The binding site on this DUF4411 family protein from Betaproteobacteria bacterium AqS2 posed a problem of mixed chemistry. Hydrophobic side chains on its helices and loops lay among lysines, arginines and hydroxyl groups, so a binder had to cover a greasy surface without stranding the polar groups around it. Every structure and binding effect described here was estimated by computer, and none was measured.

Target sequence: MLLIIDSKGYLVDSSTLLNWKRRITGTDPKEARFRKWIRAVFQIGLLNISRAIEEEIERNSPTLSKVLKKWGVKPIDFGLGPDPTTAEAEVMLAQLEAEGRITSNSCVGVNDLRIILIAERYELAVVTDEAHGKDRCNMPTVCRERGVPCVRSADLLAERGF

Starting binder, 93 residues: MFTEEEKESIRKVISSLKKELKEMEEAGEDYPFDPYKINRETMEFTVNLMTKSDEMFELIGEIYDEARKNLTQQEFLKKFIKELEEALENDNQ

In silico complex, binder last:
């Protein structure tokens, strides 16, 4: 809660976006309010994607990719250089493990680590489907240890009346 | 014609935009429109308004589209304020 107050907005992981695919691309009238809200948050820059996420969406769901492009959704582009590399993400995870902050350097995949670094750079909160677990090493774990706000997609939606 | 709830939402967005514009003017700061630089509070009020009113959804979308093509940050804030104030004035007849 307090961490969300300090963020500039949200960065959504690709799995969360893909889980929303049918709600975004479909025509179910019960989802009209959600489609309007999700379009609004993307269009004004409150909800964001990275270039890597855009590319992953294009590969895995051309239909969702077309809708996002129709809405004018573009990856975060601050003009400051390329996204964090795989090597940078691996260094971060190894450092956390060496410091005893996480139990394994394989807690999350490399692309998820890059998302965390992007969120840190741009002061964003990560949105993921993964739940925090006291004894788990996953996206929320690494975010917490890195000091990056992390929210579950279900909690974000519930807070907004979905 | 706006409901009272919609009018209050519009006023919140106007108030937040004016605060943000004043901060930029006092800092002597302007740059090409960048939606990522809009204050989080302004973003939240804007999304709330866009979801409550189809008319505001369309108007605000048009303002953002123009800003992406042609406006600086200060020009965007000024235009957004102006359009919302005019919407309230026109509704009062």
């Amino acid at each position: 809660m307090l961490l969300i107050i300090d963020s500039k907005g949200y960065l959504v992981d690709s799995s969360t976006l893909l889980n929303w695919k049918r709600r975004i691309t479909g025509t179910d009238p019960k989802e009209a309010r959600f489609r309007k809200w999700i379009r609004a948050v993307f269009q004004i820059g409150l909800l964001n994607i990275s270039r890597a996420i855009e590319e992953e969406i294009e590969r895995n769901s051309p239909t969702l990719s077309k809708v996002l492009k129709k809405w004018g959704v573009k990856p975060i582009d601050f003009g400051l250089g390329p996204d964090p590399t795989t090597a940078e993400a691996e260094v971060m995870l190894a450092q956390l493990e060496a410091e005893g902050r996480i139990t394994s350097n394989s807690c999350v995949g490399v692309n998820d680590l890059r998302i965390i670094l992007i969120a840190e750079r741009y002061e964003l909160a990560v949105v993921t489907d993964e739940a925090h677990g006291k004894d788990r090493c996953n996206m929320p774990t690494v975010c917490r240890e890195r000091g990056v706000p992390c929210v579950r997609s279900a909690d974000l939606l519930a807070e907004r009346g979905f | 014609m706006f409901t009272e709830e919609e009018k209050e939402s519009i006023r919140k967005v106007i108030s937040s935009l004016k605060k943000e514009l004043k901060e930029m003017e006092e800092a002597g700061e302007d740059y090409p429109f960048d939606p990522y630089k809009i204050n989080r509070e302004t973003m939240e009020f804007t999304v709330n308004l866009m979801t409550k009113s189809d008319e505001m959804f369309e108007l605000i979308g048009e303002i953002y589209d123009e800003a992406r093509k042609n406006l600086t940050q200060q020009e965007f804030l000024k235009k957004f304020i102006k359009e919302l104030e005019e919407a309230l004035e026109n509704d009062n007849q």

This minibinder was the first incumbent, meaning the best design so far. Each variant was built on the incumbent of the moment and compared with it.

## Variant 1: V47→W

Binder V47, in the second helix, rested against target V41 and I44. Carrying V47→W, the binder was predicted to be far weaker than the incumbent. No reliable bound arrangement emerged, perhaps because the indole was too bulky for a space that valine had occupied.

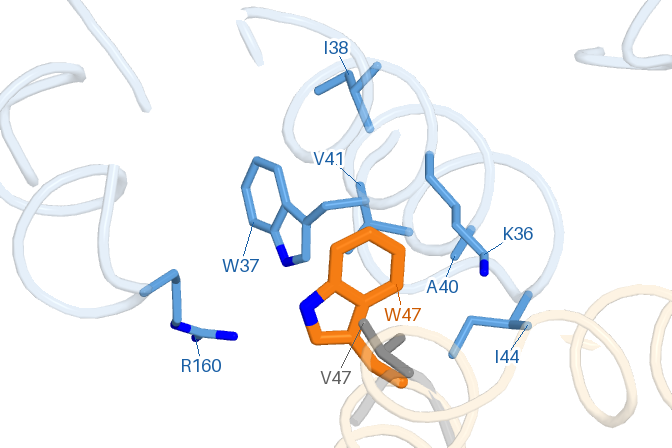
V47→W laid onto the starting design's pose near target W37, V41 and I44, with the old side chain gray, the new one orange and target residues blue. The close-ups each come from a single predicted structure, whose polar contacts are dashed; only those that persist from model to model count as bonds in the text.

## Variant 2: E44→Y

Binder E44, in the same helix, formed a salt bridge with target R160. With E44→Y, predicted binding went down sharply. The tyrosine lay against target M1 instead, and binder R40 lost hydrogen bonds to target S7 and Y10. Since R40 sat near the like-charged R160, the glutamate may have been easing their repulsion as well as making its own ion pair.

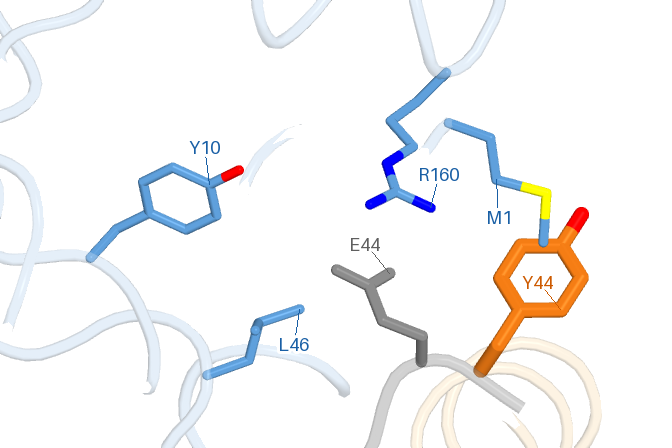
E44→Y with target M1, Y10, L46 and R160.

## Variant 3: Y64→A

Binder Y64, in the third helix, leaned on target I44. Introducing Y64→A gave a large decline in modelled binding. The complex could no longer be placed with confidence. Removing the ring may have uncovered target I44 or loosened the binder's own helix packing.

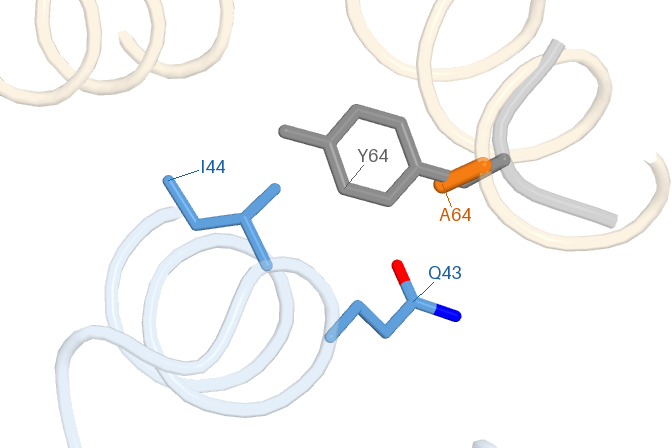
Y64→A with target Q43 and I44.

## Variant 4: P35→W/E44→W/T51→V/F57→Y

Binder P35, in a loop, grazed target I44, while E44 paired with target R160. Binder T51 touched target W37, and F57 lay across target K36, R39 and A40. The binder bearing all four changes underperformed the incumbent in the prediction.

The new W35 reached target G45, N48 and F78, and W44 met target Y10, W37, L46 and R160. V51 stayed on target W37, and Y57 hydrogen-bonded to target R39. Yet the salt bridge was gone, and binder R40 again lost hydrogen bonds. The extra packing may have failed to repay those losses, though no single change could be blamed.

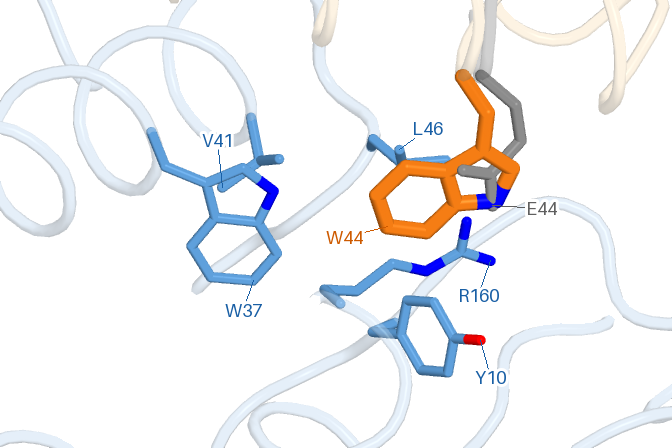
E44→W with target Y10, W37, L46 and R160.

## Variant 5: D34→N

Binder D34 sat in a loop, without lasting contact with the target. Following D34→N, the binder was expected to bind more tightly, and it became the incumbent. The asparagine made no steady contact either, and binder M50 slipped off target I44, so the contacts did not explain the gain.

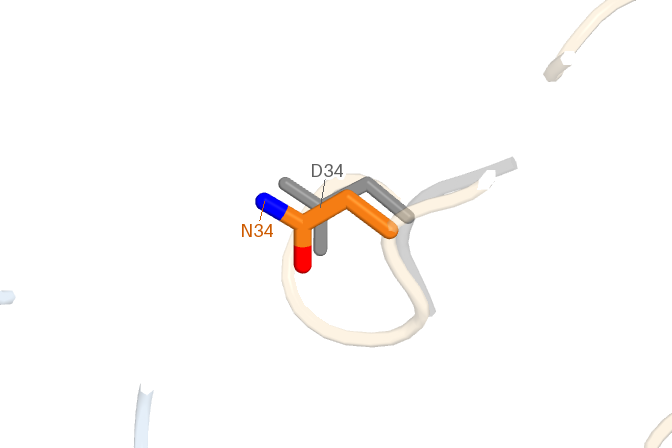
D34→N, with no target residue close enough to be drawn.

## Variant 6: M43→I/V47→Y/T51→D/F57→E

Binder M43 covered target I44, G45 and L46, and V47 met target V41 and I44. Binder T51 touched target W37, and F57 touched target K36 and R39. The predicted effect of these changes was that binding got much weaker.

Y47 gained hydrogen bonds to target W37 and R160, but I43 and E57 only skimmed the surface, D51 lost contact, and binder R40 gave up hydrogen bonds. Acids might seem suited to so basic a site, but here they replaced side chains that had packed against it and formed no salt bridges in return.

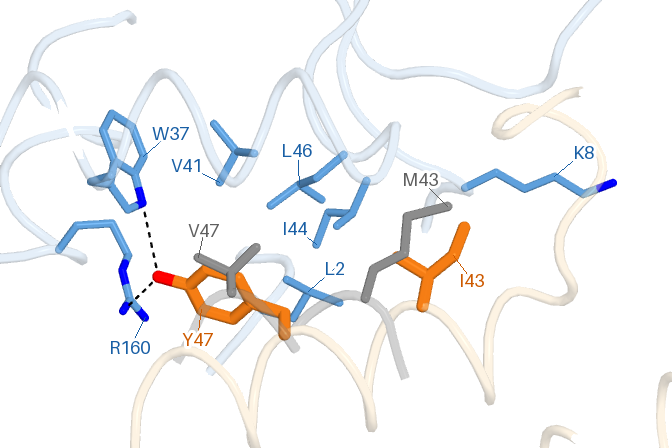
V47→Y and M43→I with target W37, V41, I44, L46 and R160.

## Variant 7: T51→V

Binder T51, in the second helix, rested on target W37. Carrying T51→V alone, the binder was predicted to be about as strong as the incumbent, which stayed in place. Valine kept that contact and made a backbone hydrogen bond to target K36. The two side chains have nearly the same shape, so the threonine hydroxyl apparently mattered little.

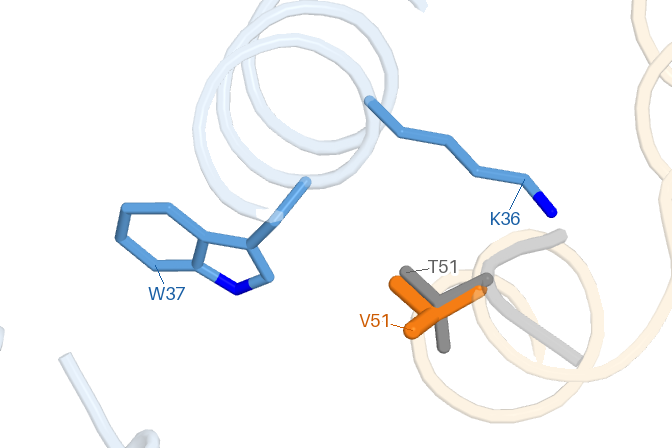
T51→V with target K36 and W37.

## Variant 8: Y36→T/R40→W/T46→M/F57→Y

Binder Y36 touched target I76, while R40 hydrogen-bonded to target S7 and Y10 and packed against Y10 and L46. Binder T46 met target I44, and F57 met target K36 and R39. When these four changes were made, computed binding went down.

T36 lay against target K8 and F78, and Y57 against target R39, A40 and Q43. M46 had no steady partner, and W40 kept only target L46. Losing the arginine's hydrogen bonds was a plausible cost, but this variant did not isolate it.

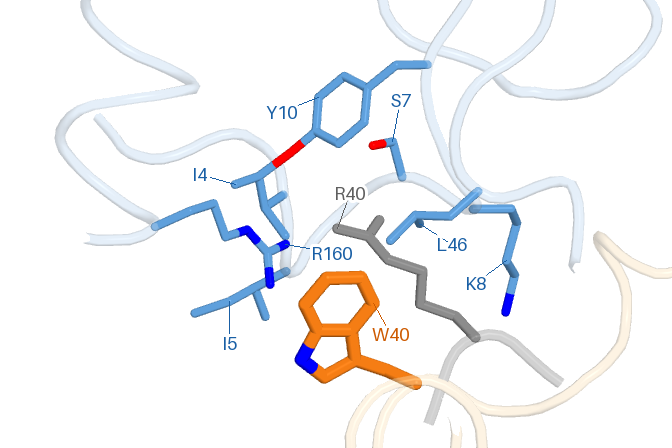
R40→W with target S7, Y10, L46 and R160.

## Variant 9: P35→I/I38→E/S53→D/R68→S

Among the binder's loop residues, P35 brushed target I44, I38 had no steady partner, and S53 grazed target K36. Binder R68, in the third helix, hydrogen-bonded to the backbone of target Q43. Introducing these changes brought a decline in predicted binding.

I35 packed against target I44, G45 and F78, but both acids stayed marginal and S68 lost contact. Replacing proline and adding charges may have unsettled the loops, although the contacts gave no clear cause.

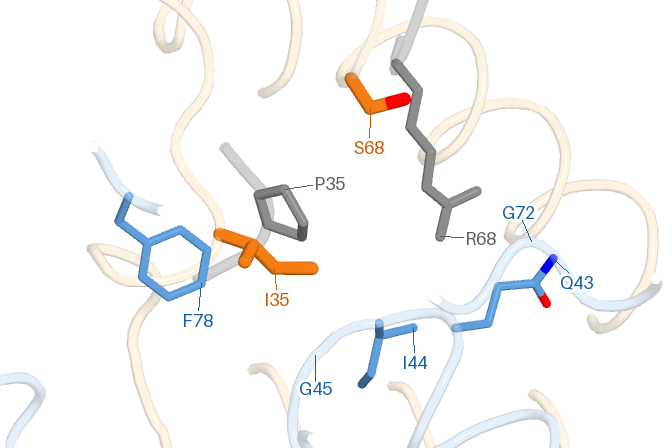
P35→I and R68→S with target Q43, I44, G45 and F78.

## Variant 10: R40→M

Binder R40, in the second helix, donated hydrogen bonds to target S7 and Y10, close to target R160. The binder bearing R40→M was predicted to underperform the incumbent. Methionine lay along target S7, K8, G9, Y10 and L46 but made no hydrogen bonds. The guanidinium's polar contacts therefore seemed worth more than any relief from having a like charge nearby.

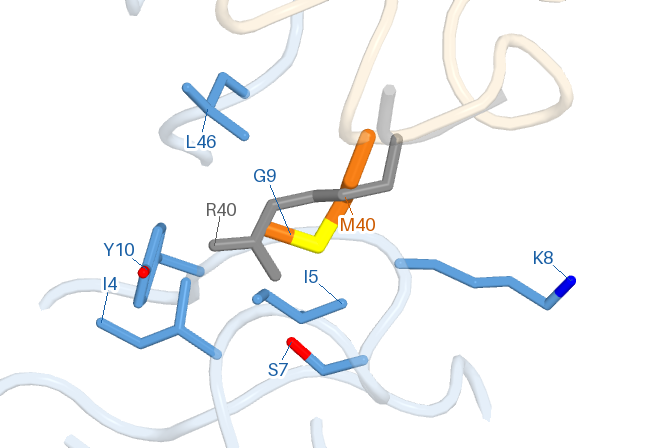
R40→M with target S7, K8, G9, Y10 and L46.

## Variant 11: Y36→L/T51→V/A67→G/E75→Q

Binder Y36 touched target I76 from its loop, and T51 touched target W37. Binder A67 and E75, in the third and fourth helices, had no steady target contacts. Following these changes, the binder was expected to hold the target more tightly, and all four passed into the new incumbent.

L36 nestled against target I76, F78, Y122 and L124, and binder N34 and P35 also settled onto target F78. V51 behaved as it had alone, while G67 and Q75 stayed off the target. Leucine's fit to this hydrophobic patch was an attractive explanation, but it was never tested separately.

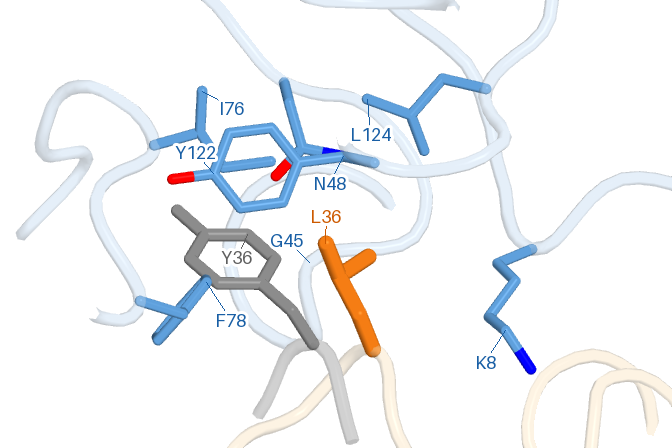
Y36→L with target I76, F78, Y122 and L124.

## Variant 12: V47→A

Binder V47 still packed against target V41 and I44. The computed effect of V47→A was that binding got neither stronger nor weaker, and valine was kept. Alanine only brushed target W37, V41 and I44. Set beside the tryptophan and tyrosine variants, this suggested that avoiding bulk mattered more here than filling the space.

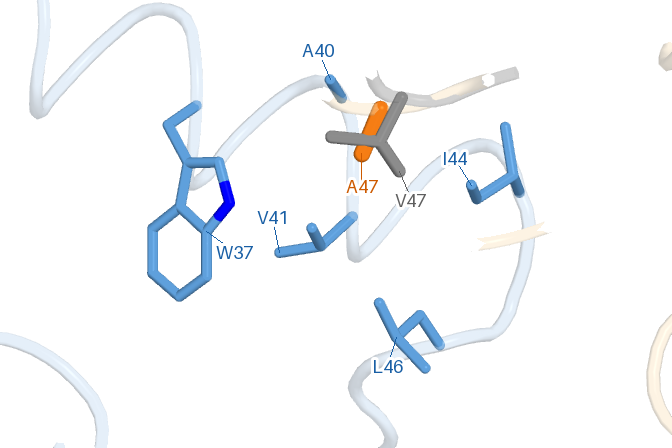
V47→A with target W37, V41 and I44.

## Variant 13: E44→Q

Binder E44 remained paired with target R160. Carrying E44→Q, the binder was expected to be far weaker than the incumbent. Glutamine touched target L2 instead, and binder R40 lost a hydrogen bond to target S7 and its packing against Y10 and L46. Because glutamine is close to glutamate in size, the result pointed to the negative charge itself.

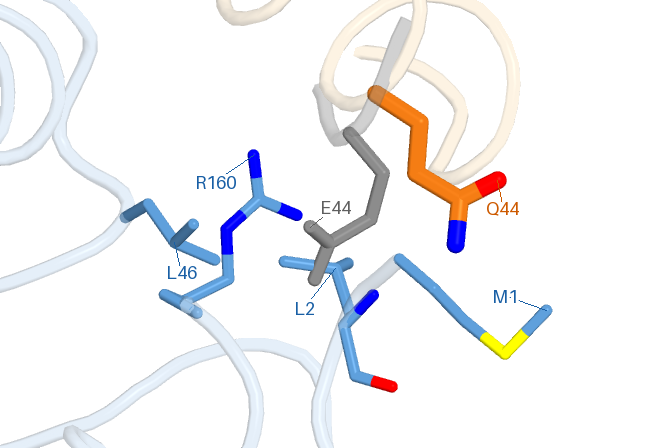
E44→Q with target L2, L46 and R160.

## Variant 14: S53→I

Binder S53 made only glancing contact with target K36. With S53→I, modelled binding stayed about level, and serine was retained. Isoleucine found no steady partner, so its added hydrophobic surface presumably had nothing to bury itself against.

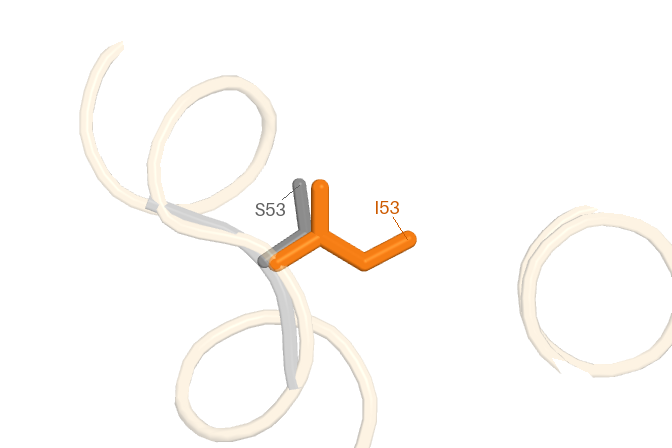
S53→I, with no target residue near enough to appear.

## Variant 15: R68→Q

Binder R68 hydrogen-bonded to the backbone of target Q43. Introducing R68→Q produced no appreciable shift in predicted binding, and the incumbent stood. Glutamine made no lasting contact, so this bond seemed dispensable, as can happen where water competes well for the same groups.

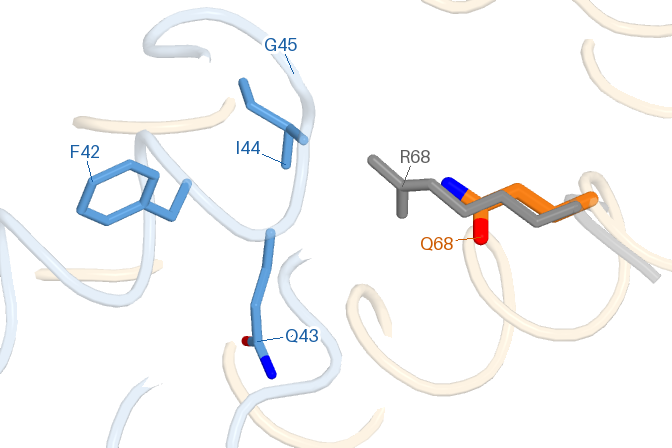
R68→Q with target F42, Q43 and I44.

## Variant 16: R40→E

Binder R40 bonded to target S7 and Y10 and packed against L46, with target R160 close by. The binder bearing R40→E fell far short of the incumbent in the prediction. Glutamate barely reached target L2 and S7 and formed no salt bridge with R160. Like methionine and tryptophan, it apparently could not replace arginine's hydrogen bonds, and it also forfeited the packing.

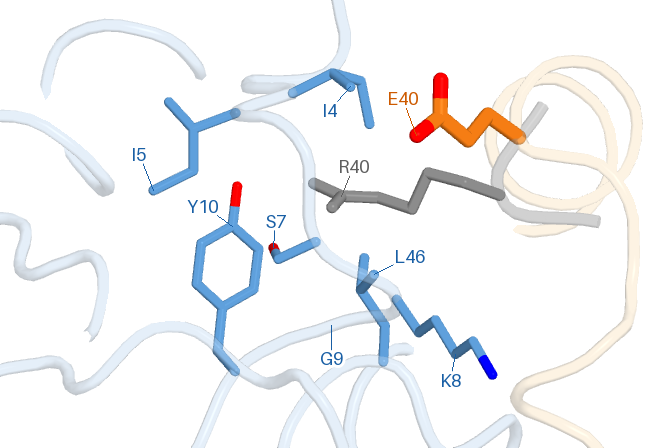
R40→E with target S7, Y10 and L46.

## Variant 17: P35→E/E44→I/V51→A/R68→N

Binder P35 rested on target F78, and E44 paired with target R160. Binder V51 contacted target K36 and W37, and R68 bonded to target Q43. Following these changes, the binder was predicted to bind much less tightly.

None of the new residues held a steady contact, the pose shifted, and binder L36 left target I76 and F78. The missing salt bridge was a likely contributor, given the other changes tried at position 44.

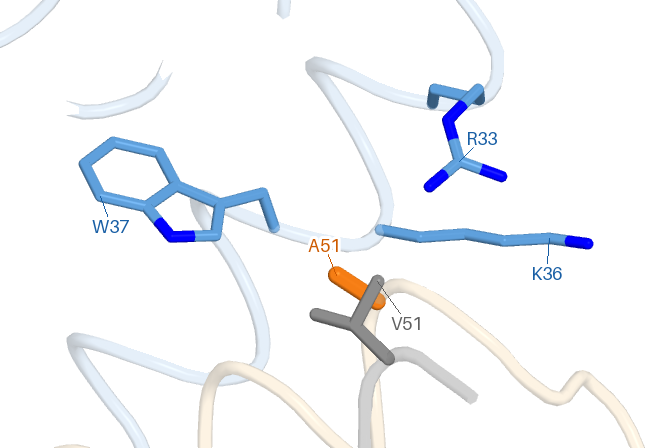
V51→A with target R33, K36 and W37.

## What the target wants

The best design was variant 11, carrying D34→N/Y36→L/T51→V/A67→G/E75→Q. It was predicted to bind far better than the starting design, with a confidently modelled interface.

Final sequence: MFTEEEKESIRKVISSLKKELKEMEEAGEDYPFNPLKINRETMEFTVNLMVKSDEMFELIGEIYDEGRKNLTQQQFLKKFIKELEEALENDNQ

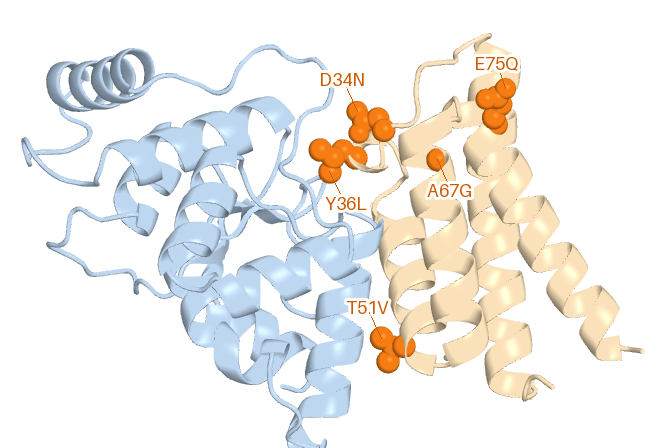
The final complex, with the target pale blue, the binder pale orange and side chains that differ from the start as orange spheres.

The predictions most clearly favored a charged pair on the binder's second helix: arginine at 40 to hydrogen-bond with target S7 and Y10, and glutamate at 44 to pair with target R160. Every variant that replaced either had weaker predicted binding, even when it gained packing.

Around target I44, the predictions favored keeping the ring of binder Y64 and a small side chain, valine or alanine, at 47. Binder M43, T46 and M50 completed that cover, while F57 and D54 met target K36 by packing and a salt bridge, though none of these was tested alone. In the binder's loop, the favored design had a neutral asparagine at 34 and, on less direct evidence, leucine at 36 facing the patch around target F78.

Threonine or valine served at binder position 51, and positions 53 and 68 each tolerated a single change. The predictions argued against bulky aromatics at 47, against trading the charged pair for hydrophobic contact, and against adding acids merely because the target surface was basic.